The target was the AraC-type arabinose-binding/dimerisation domain-containing protein from a Sphingobacteriaceae bacterium.

Target sequence: MNRVFMKTHLLGMPFSAVIHRFKDIEQGDAHDHPFAFTSTILHGGYIEQIFSITEEGHWHTETVHRKPGDTFRVEATCIHKIIGLPNGECYTIILPEVKVREPHFWRFNEQGISCRVWSKRIFKPYQPAVSPANQQVR

Starting nanobody, numbered sequentially along the chain: DVQLVESGGGVVQPGGSLRLSCVASGYSVDSVDSGWYRQAPGKEREKVAHININGNTKYADSAKGRFTISRDESKNTVYLQMNSLRPEDTAAYYCRADQWMEFDSYWGQGTLVTVSS

Structure prediction before any mutation:
Amino acid sequence: MNRVFMKTHLLGMPFSAVIHRFKDIEQGDAHDHPFAFTSTILHGGYIEQIFSITEEGHWHTETVHRKPGDTFRVEATCIHKIIGLPNGECYTIILPEVKVREPHFWRFNEQGISCRVWSKRIFKPYQPAVSPANQQVR
Amino acid sequence: DVQLVESGGGVVQPGGSLRLSCVASGYSVDSVDSGWYRQAPGKEREKVAHININGNTKYADSAKGRFTISRDESKNTVYLQMNSLRPEDTAAYYCRADQWMEFDSYWGQGTLVTVSS
Repeated sequence: MNRVFMKTHLLGMPFSAVIHRFKDIEQGDAHDHPFAFTSTILHGGYIEQIFSITEEGHWHTETVHRKPGDTFRVEATCIHKIIGLPNGECYTIILPEVKVREPHFWRFNEQGISCRVWSKRIFKPYQPAVSPANQQVR
Repeated sequence: DVQLVESGGGVVQPGGSLRLSCVASGYSVDSVDSGWYRQAPGKEREKVAHININGNTKYADSAKGRFTISRDESKNTVYLQMNSLRPEDTAAYYCRADQWMEFDSYWGQGTLVTVSS
């Protein structure tokens, strides 16, 4: 339920770090981010789905378990959602890179792929042939 | 430029009702978790109500059964309906939005609620 973000240089970092605490998995649709970031799991861990889109416009998912001590980089364009909290809560430390895009929400179903820019309400069909690497919404 | 503007505070008798509004600009309320917090003089700010991106709500024990958080996507507004108000509900009330894709939060300026006879 609660999400807490604390931006600080108190951790001895040369740039701002974010401590992210979350206790629920209800995030709505799958999403990406405005920047790439490195995440380290401090406590609890989580289970996520990562979504991939093929050049033909089909999609598939992978389930990944993130455990305390894991460190990994997330690309800005990585589409994911958190689907499990095995220990009821999770603390991560996030090291964001420079902002390079506006984030999107994504929907995947039997009717196809759609997305929306986070600042807009309307989902539009996604057509990979236009720019699959950019994952933009028209 | 993200902006949250609260309104609807005022003076009301015990047992009365108020509806607070938080008008958002620079983002869609469909894209964030939203919440209402309050701070009474000399006390720490506390969460009162929360609505996540899916529309699910949770409340502090002190607010359950009396307060309702909701949102109107067409007006890009989050509400707090406060019923059966008590003197201990007297506080400045603040709207908050959590933009978790950027790992950041935004606050409004607050609106004052006073419950007294």

All structures and binding outcomes here were predicted by computation, not measured.

## Round 1: Three CDR3 positions

Gln99→Ser, Met101→Leu and Asp104→Val, placed together in the starting nanobody, shifted predicted binding favorably. Ser99 only grazed target Trp118, where glutamine had packed. Leu101 kept methionine's contacts with target His31, Pro103 and Phe105 but not Trp118, and Val104 gave up a salt bridge to target Lys7. These mostly lost contacts did not explain the gain. The variant became the parent sequence, the base for further mutations.

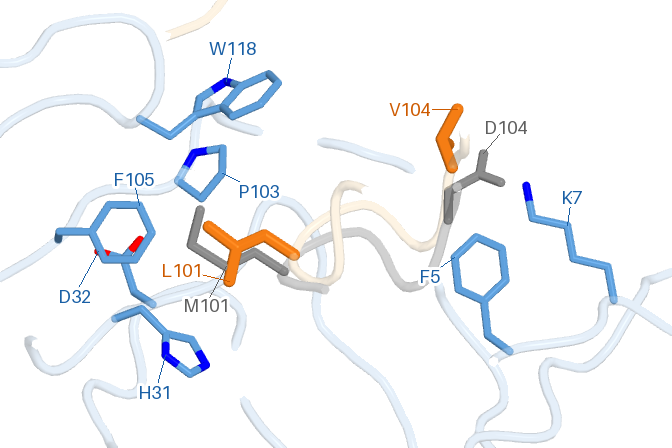
Met101→Leu and Asp104→Val with target Lys7, His31, Pro103 and Phe105 (old side chains gray, new ones orange, target residues blue). These views use one predicted model apiece and draw its polar contacts as dashes; the discussion ignores those that don't recur across predictions.

## Round 2: Position 99

The Ser99→Glu variant, altered in CDR3, was predicted to bind far worse. Glutamate packed against target Trp118, while binder Glu102 lost its contact with that ring. Placing an unpaired negative charge against an aromatic surface may have been costly. Ser99 stayed.

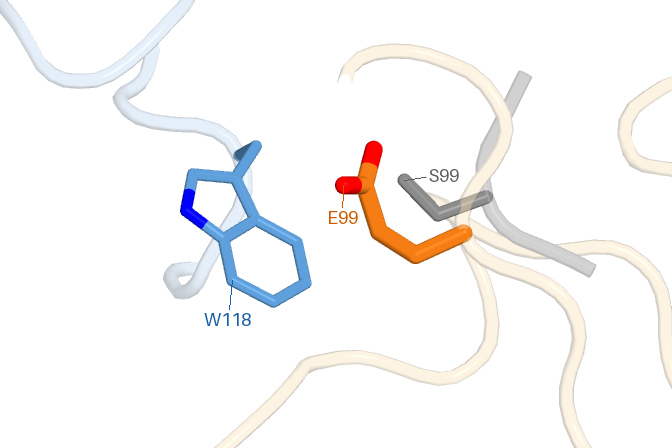
Ser99→Glu beside target Trp118.

## Round 3: Position 28

When Ser28→Tyr was introduced into CDR1 of the parent sequence, predicted binding was greatly weakened. Serine had lightly brushed target Arg116 and Trp118 through Arg121. Tyrosine packed only against target Ser119, and binder Ser31 lost target Phe105. The ring was probably too bulky here, and it was not kept.

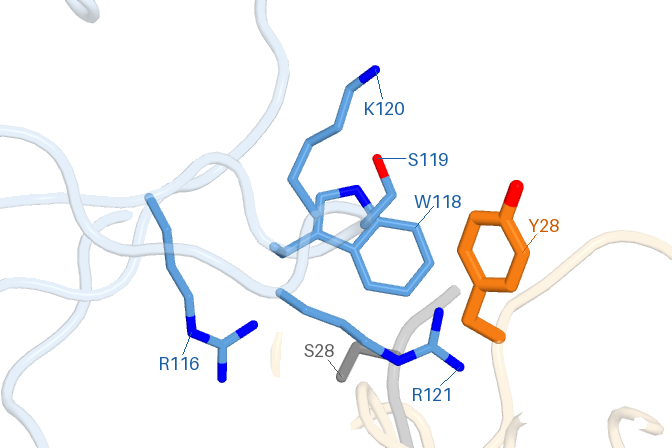
Ser28→Tyr with target Arg116, Ser119 and Arg121.

## Round 4: Position 54

Asn54→His, placed in CDR2, left predicted binding about where it was. Both side chains packed against target Gln27, and the hydrogen bond simply moved from the backbone of target Gly28 to that of Gln27. One polar group apparently substituted for another, and Asn54 was retained.

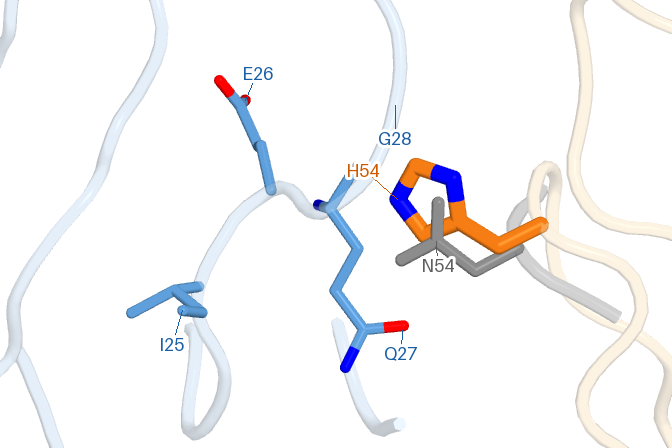
Asn54→His near target Gln27 and Gly28.

## Round 5: Positions 27 and 31

With Tyr27→Pro and Ser31→Lys in CDR1, the nanobody was predicted to bind worse. Proline preserved tyrosine's contact with target Trp118. Lysine formed a salt bridge with target Asp29, but lost serine's hydrogen bonds to target Arg116 and the Trp118 backbone. It also brought a positive charge close to Arg116, a plausible source of repulsion. Neither mutation was kept.

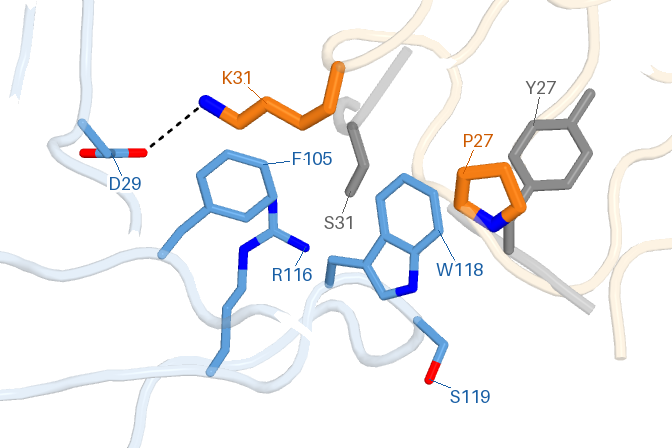
Ser31→Lys and Tyr27→Pro with target Asp29, Arg116 and Trp118.

## Round 6: Positions 56, 103 and 104

When Asn56→Leu in CDR2 joined Phe103→Leu and Val104→Pro in CDR3, predicted binding was greatly weakened. No reliable pose emerged, so the new contacts were unknown. Asn56 and Val104 had made little contact, whereas binder Phe103 had packed against target Phe5, Val18, His20, Phe35 and Ile94. Losing that ring was one possible cause, and the parent sequence stood.

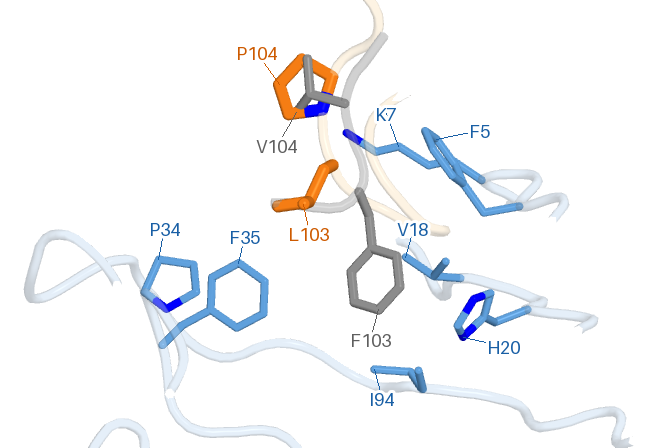
Phe103→Leu and Val104→Pro, laid onto the earlier pose, with target Phe5, Val18, Phe35 and Ile94.

## Round 7: Positions 31 and 104

Ser31→Asp in CDR1 and Val104→Ala in CDR3 shifted predicted binding very unfavorably. Aspartate replaced serine's hydrogen bonds with a salt bridge to target Arg116, but binder Asp30 lost its own bridge to target Arg121. Alanine, like valine, hardly reached the target. The new charge pair may merely have displaced an existing one, and both mutations were dropped.

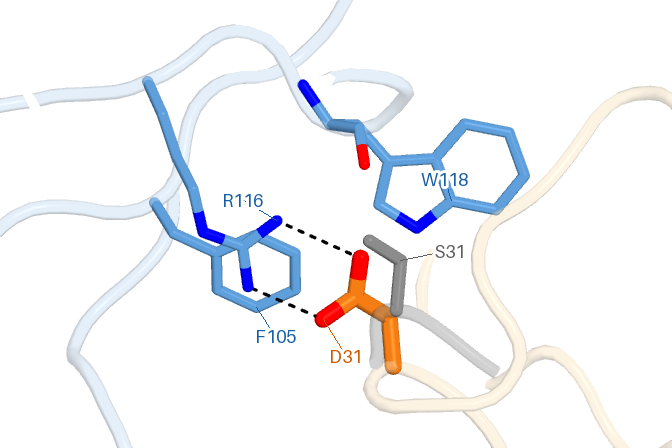
Ser31→Asp with target Phe105, Arg116 and Trp118.

## Round 8: Positions 100 and 102

The variant carrying Trp100→Arg and Glu102→Asp in CDR3 was predicted to bind better. Tryptophan had lain against target Arg3, Val4, Phe5 and His20. Arginine instead packed against target Glu26 and His31, forming a salt bridge with Glu26. The shorter Asp102 moved from target Trp118 to Pro34 and Phe35. Charge complementarity plausibly helped, though this round could not separate the mutations. Both entered the parent sequence.

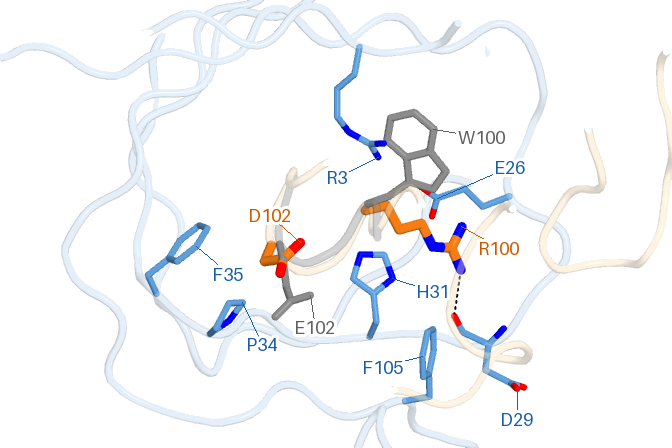
Trp100→Arg and Glu102→Asp with target Glu26, His31, Pro34 and Phe35.

## Round 9: Position 28

When Ser28→Thr was introduced into CDR1, predicted binding improved. Serine had made a backbone-to-backbone hydrogen bond with target Trp118, whereas threonine hydrogen-bonded to target Arg116 and packed against Arg121. Binder Asn52 also gained a hydrogen bond to target Asp24. An extra methyl group seemed to fit where tyrosine's ring had not, and Thr28 was carried forward.

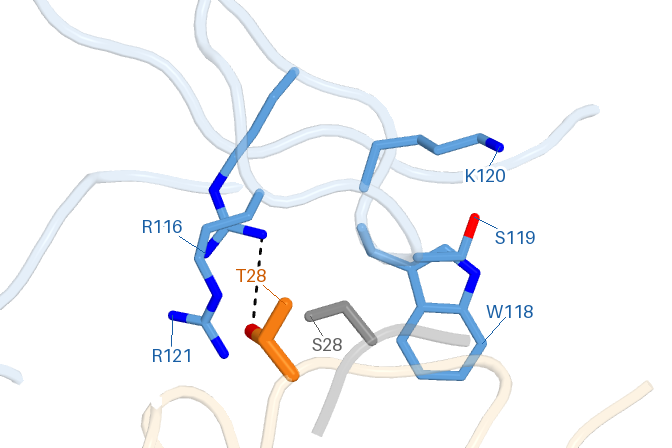
Ser28→Thr with target Arg116, Trp118 and Arg121.

## Round 10: Position 100

The CDR3 reversion Arg100→Trp shifted predicted binding unfavorably. Tryptophan packed against target His20, Phe22, Glu26 and Ile82, but lacked arginine's salt bridge to Glu26 and its hydrogen bond to the target Asp24 backbone. This single change suggested that those polar interactions were worth more than aromatic packing. Arg100 stayed.

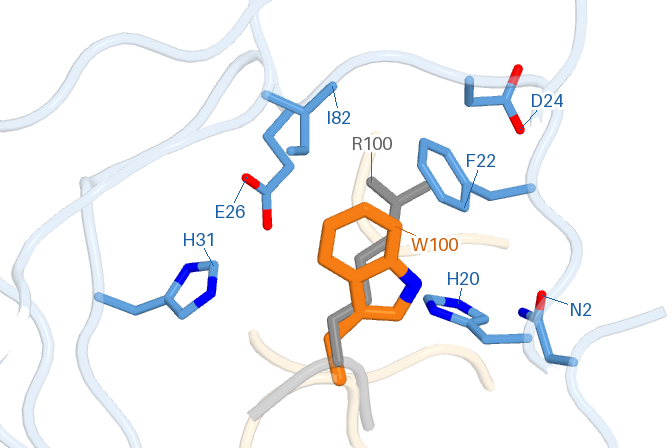
Arg100→Trp with target His20, Phe22, Glu26 and Ile82.

## Round 11: Positions 99 to 101

With Ser99→Asp, Arg100→Gly and Leu101→Pro in CDR3, the nanobody was predicted to bind far worse. The pose shifted. Asp99 traded a backbone hydrogen bond to target Arg3 for packing on Pro103 and Trp118, both of which binder residue 101 lost as proline. Glycine could not bridge to target Glu26. Glycine and proline also alter backbone flexibility, so the loop may have been reshaped. None was kept.

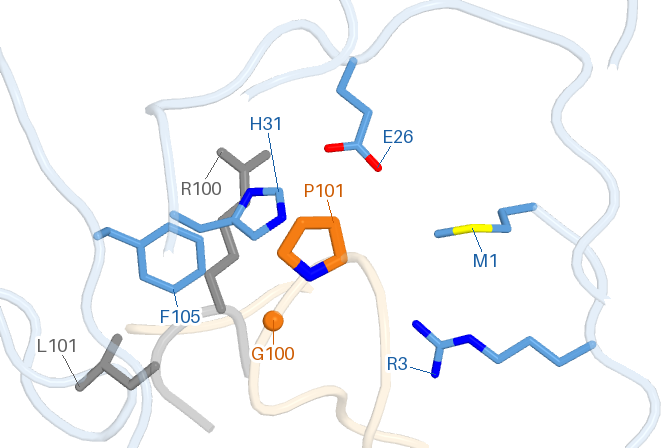
Leu101→Pro and Arg100→Gly, with the old binder laid onto the new pose, near target Arg3, Glu26, His31 and Phe105.

## Round 12: Position 100

When Arg100→Thr was introduced into CDR3, predicted binding was weakened. Threonine packed against target Arg3, abandoning arginine's contacts with target Phe22, Asp24 and Glu26. Since both large and small neutral residues had fallen short, a long, positive side chain seemed to matter. The parent sequence kept its arginine.

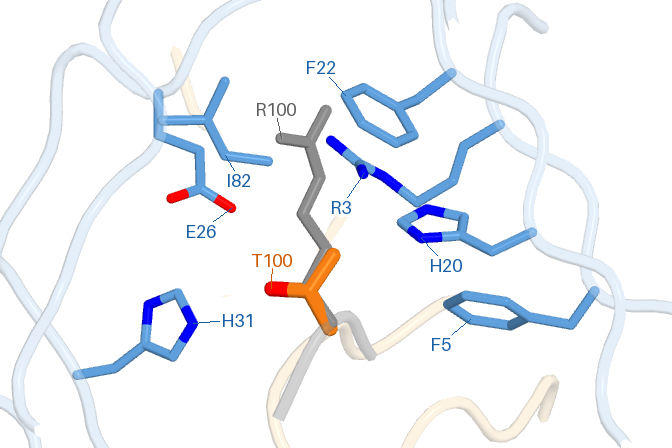
Arg100→Thr with target Arg3, Phe22 and Glu26.

## Round 13: Positions 30, 102 and 103

Asp30→Leu in CDR1, with Asp102→Glu and Phe103→Leu in CDR3, shifted predicted binding very unfavorably. Leu30 touched target Arg121 without the former salt bridge. Glu102 left target Pro34 and Phe35 for Trp118 and a salt bridge with Lys99. Leu103 held target Phe35 and Ile94 but lost Val18, His20, His33 and Phe37, probably underfilling this largely hydrophobic patch. No one mutation could be blamed, and all were discarded.

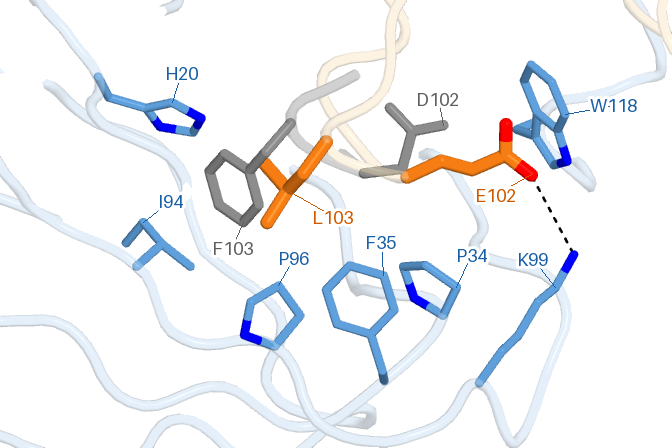
Phe103→Leu and Asp102→Glu with target Phe35, Ile94, Lys99 and Trp118.

## Round 14: Positions 26, 98 and 101

The variant combining Gly26→Lys in CDR1 with Asp98→Met and Leu101→Phe in CDR3 was predicted to bind far worse. Lys26, like glycine, only skimmed the target, and Met98 forfeited a salt bridge to target Arg3. Phe101 added target His33 and Pro34 to leucine's contacts. The lost bridge or crowding may have outweighed that extra packing, and the parent sequence was unchanged.

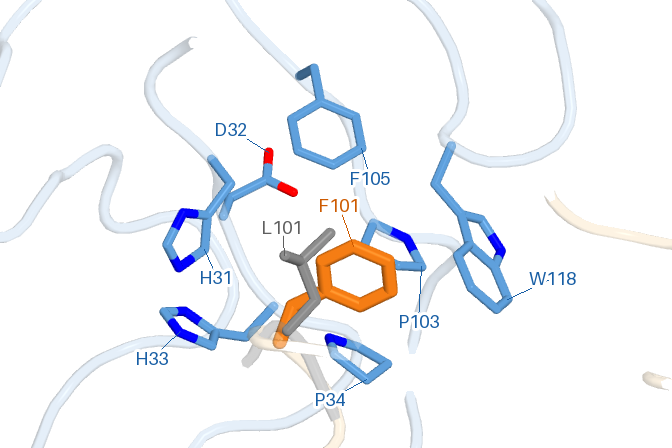
Leu101→Phe with target His31, His33, Pro34 and Phe105.

## Round 15: Positions 27 and 102

When Tyr27→Leu in CDR1 and Asp102→Ile in CDR3 were introduced, predicted binding was greatly weakened. Leucine still touched target Trp118, while isoleucine kept target Pro34 and exchanged Phe35 for Trp118. Binder Arg100 lost its hydrogen bond to target Asp24, and binder Phe103 lost target His33. These modest changes did not fully explain so large a drop. Neither mutation was retained.

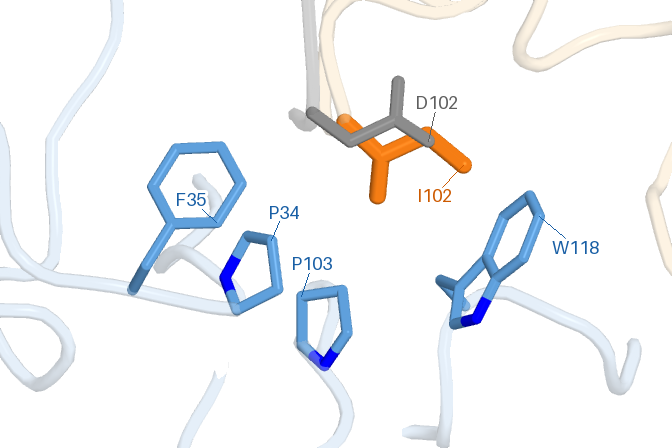
Asp102→Ile with target Pro34, Phe35 and Trp118.

## Round 16: Position 30

Asp30→Trp, placed in CDR1, shifted predicted binding unfavorably. Tryptophan packed against target Arg121 and made a backbone hydrogen bond to Arg116, but the salt bridge to Arg121 disappeared. Binder Thr28 also lost its contacts with both arginines. This basic stretch apparently preferred an acidic partner at position 30, so aspartate stayed.

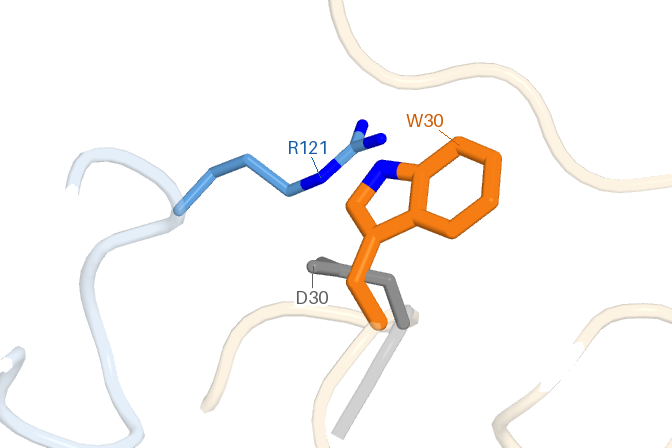
Asp30→Trp beside target Arg121, with the old binder laid onto the new pose.

## Round 17: Positions 53 and 96

With Ile53→Phe in CDR2 and Arg96→Trp in CDR3, the nanobody was predicted to bind worse. Phenylalanine packed against target Glu26 as isoleucine had, and Trp96 lost arginine's faint contact with target Arg3. Binder Asn52 stopped packing against target Asp24, and binder Arg100 lost its hydrogen bond there, perhaps because added bulk disturbed the fit. Both mutations were dropped.

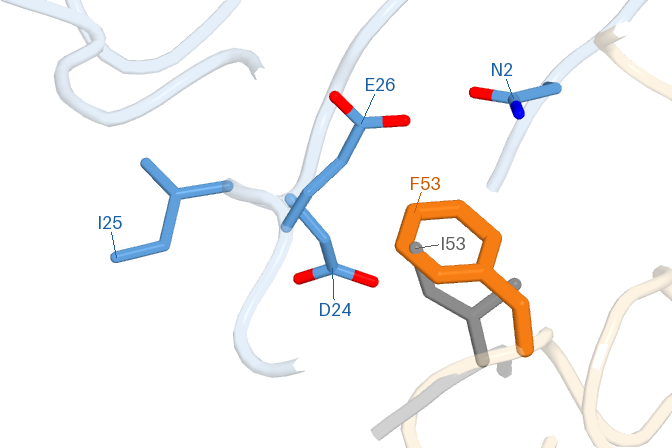
Ile53→Phe near target Asp24 and Glu26.

## Round 18: Positions 27, 31 and 101

When Tyr27→Glu and Ser31→Tyr in CDR1 were combined with Leu101→Phe in CDR3, predicted binding was greatly weakened. The complex could not be modelled with confidence, leaving the cause uncertain. The original residues had together covered target Phe105 and Trp118, a surface that a new charge and two larger side chains may have suited poorly. The parent sequence stood.

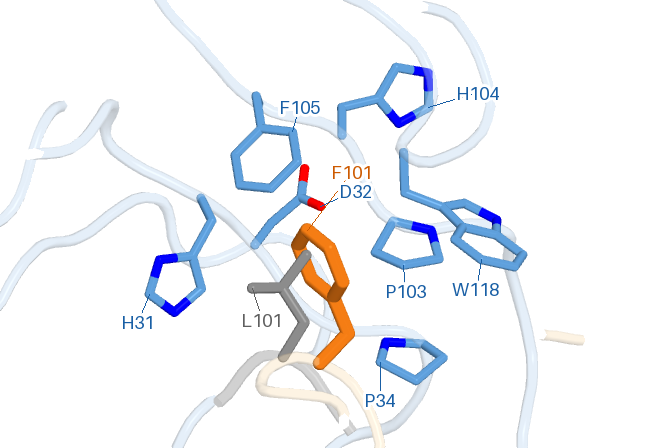
Leu101→Phe with target His31, Pro103, Phe105 and Trp118.

## What the predictions favored

The best design came from round 9 and carried Ser28→Thr, Gln99→Ser, Trp100→Arg, Met101→Leu, Glu102→Asp and Asp104→Val. It had a confidently modelled interface and was predicted to bind far better than the starting nanobody.

Final sequence: DVQLVESGGGVVQPGGSLRLSCVASGYTVDSVDSGWYRQAPGKEREKVAHININGNTKYADSAKGRFTISRDESKNTVYLQMNSLRPEDTAAYYCRADSRLDFVSYWGQGTLVTVSS

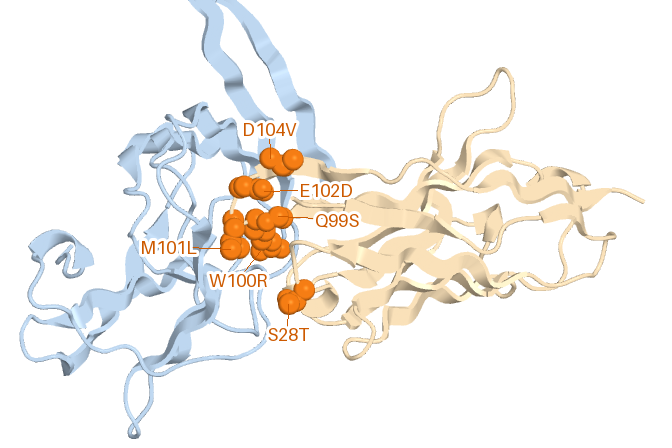
The final complex, with the target pale blue, the binder pale orange and side chains that differ from the start as orange spheres.

Single mutations gave the clearest guidance. The predictions favored a long, positive side chain at binder position 100 for target Glu26, an acid at 30 for target Arg121, and a small hydroxyl-bearing residue at 28, preferably threonine, for target Arg116. Position 99 did better with serine than glutamate, while 54 accepted asparagine or histidine.

Combined mutations gave more tentative support to binder Phe103 in the hydrophobic patch around target Phe35 and Ile94, and to binder Leu101, Tyr27 and Ser31 across target Phe105 and Trp118. They also pointed to binder Asp98 for target Arg3 and binder Asp102 beside target Pro34.

The predictions argued against bulky rings at binder positions 28 and 30, neutral residues at 100 and negative charge at 99. Less firmly, they disfavored charge at 31 and a smaller side chain at 103.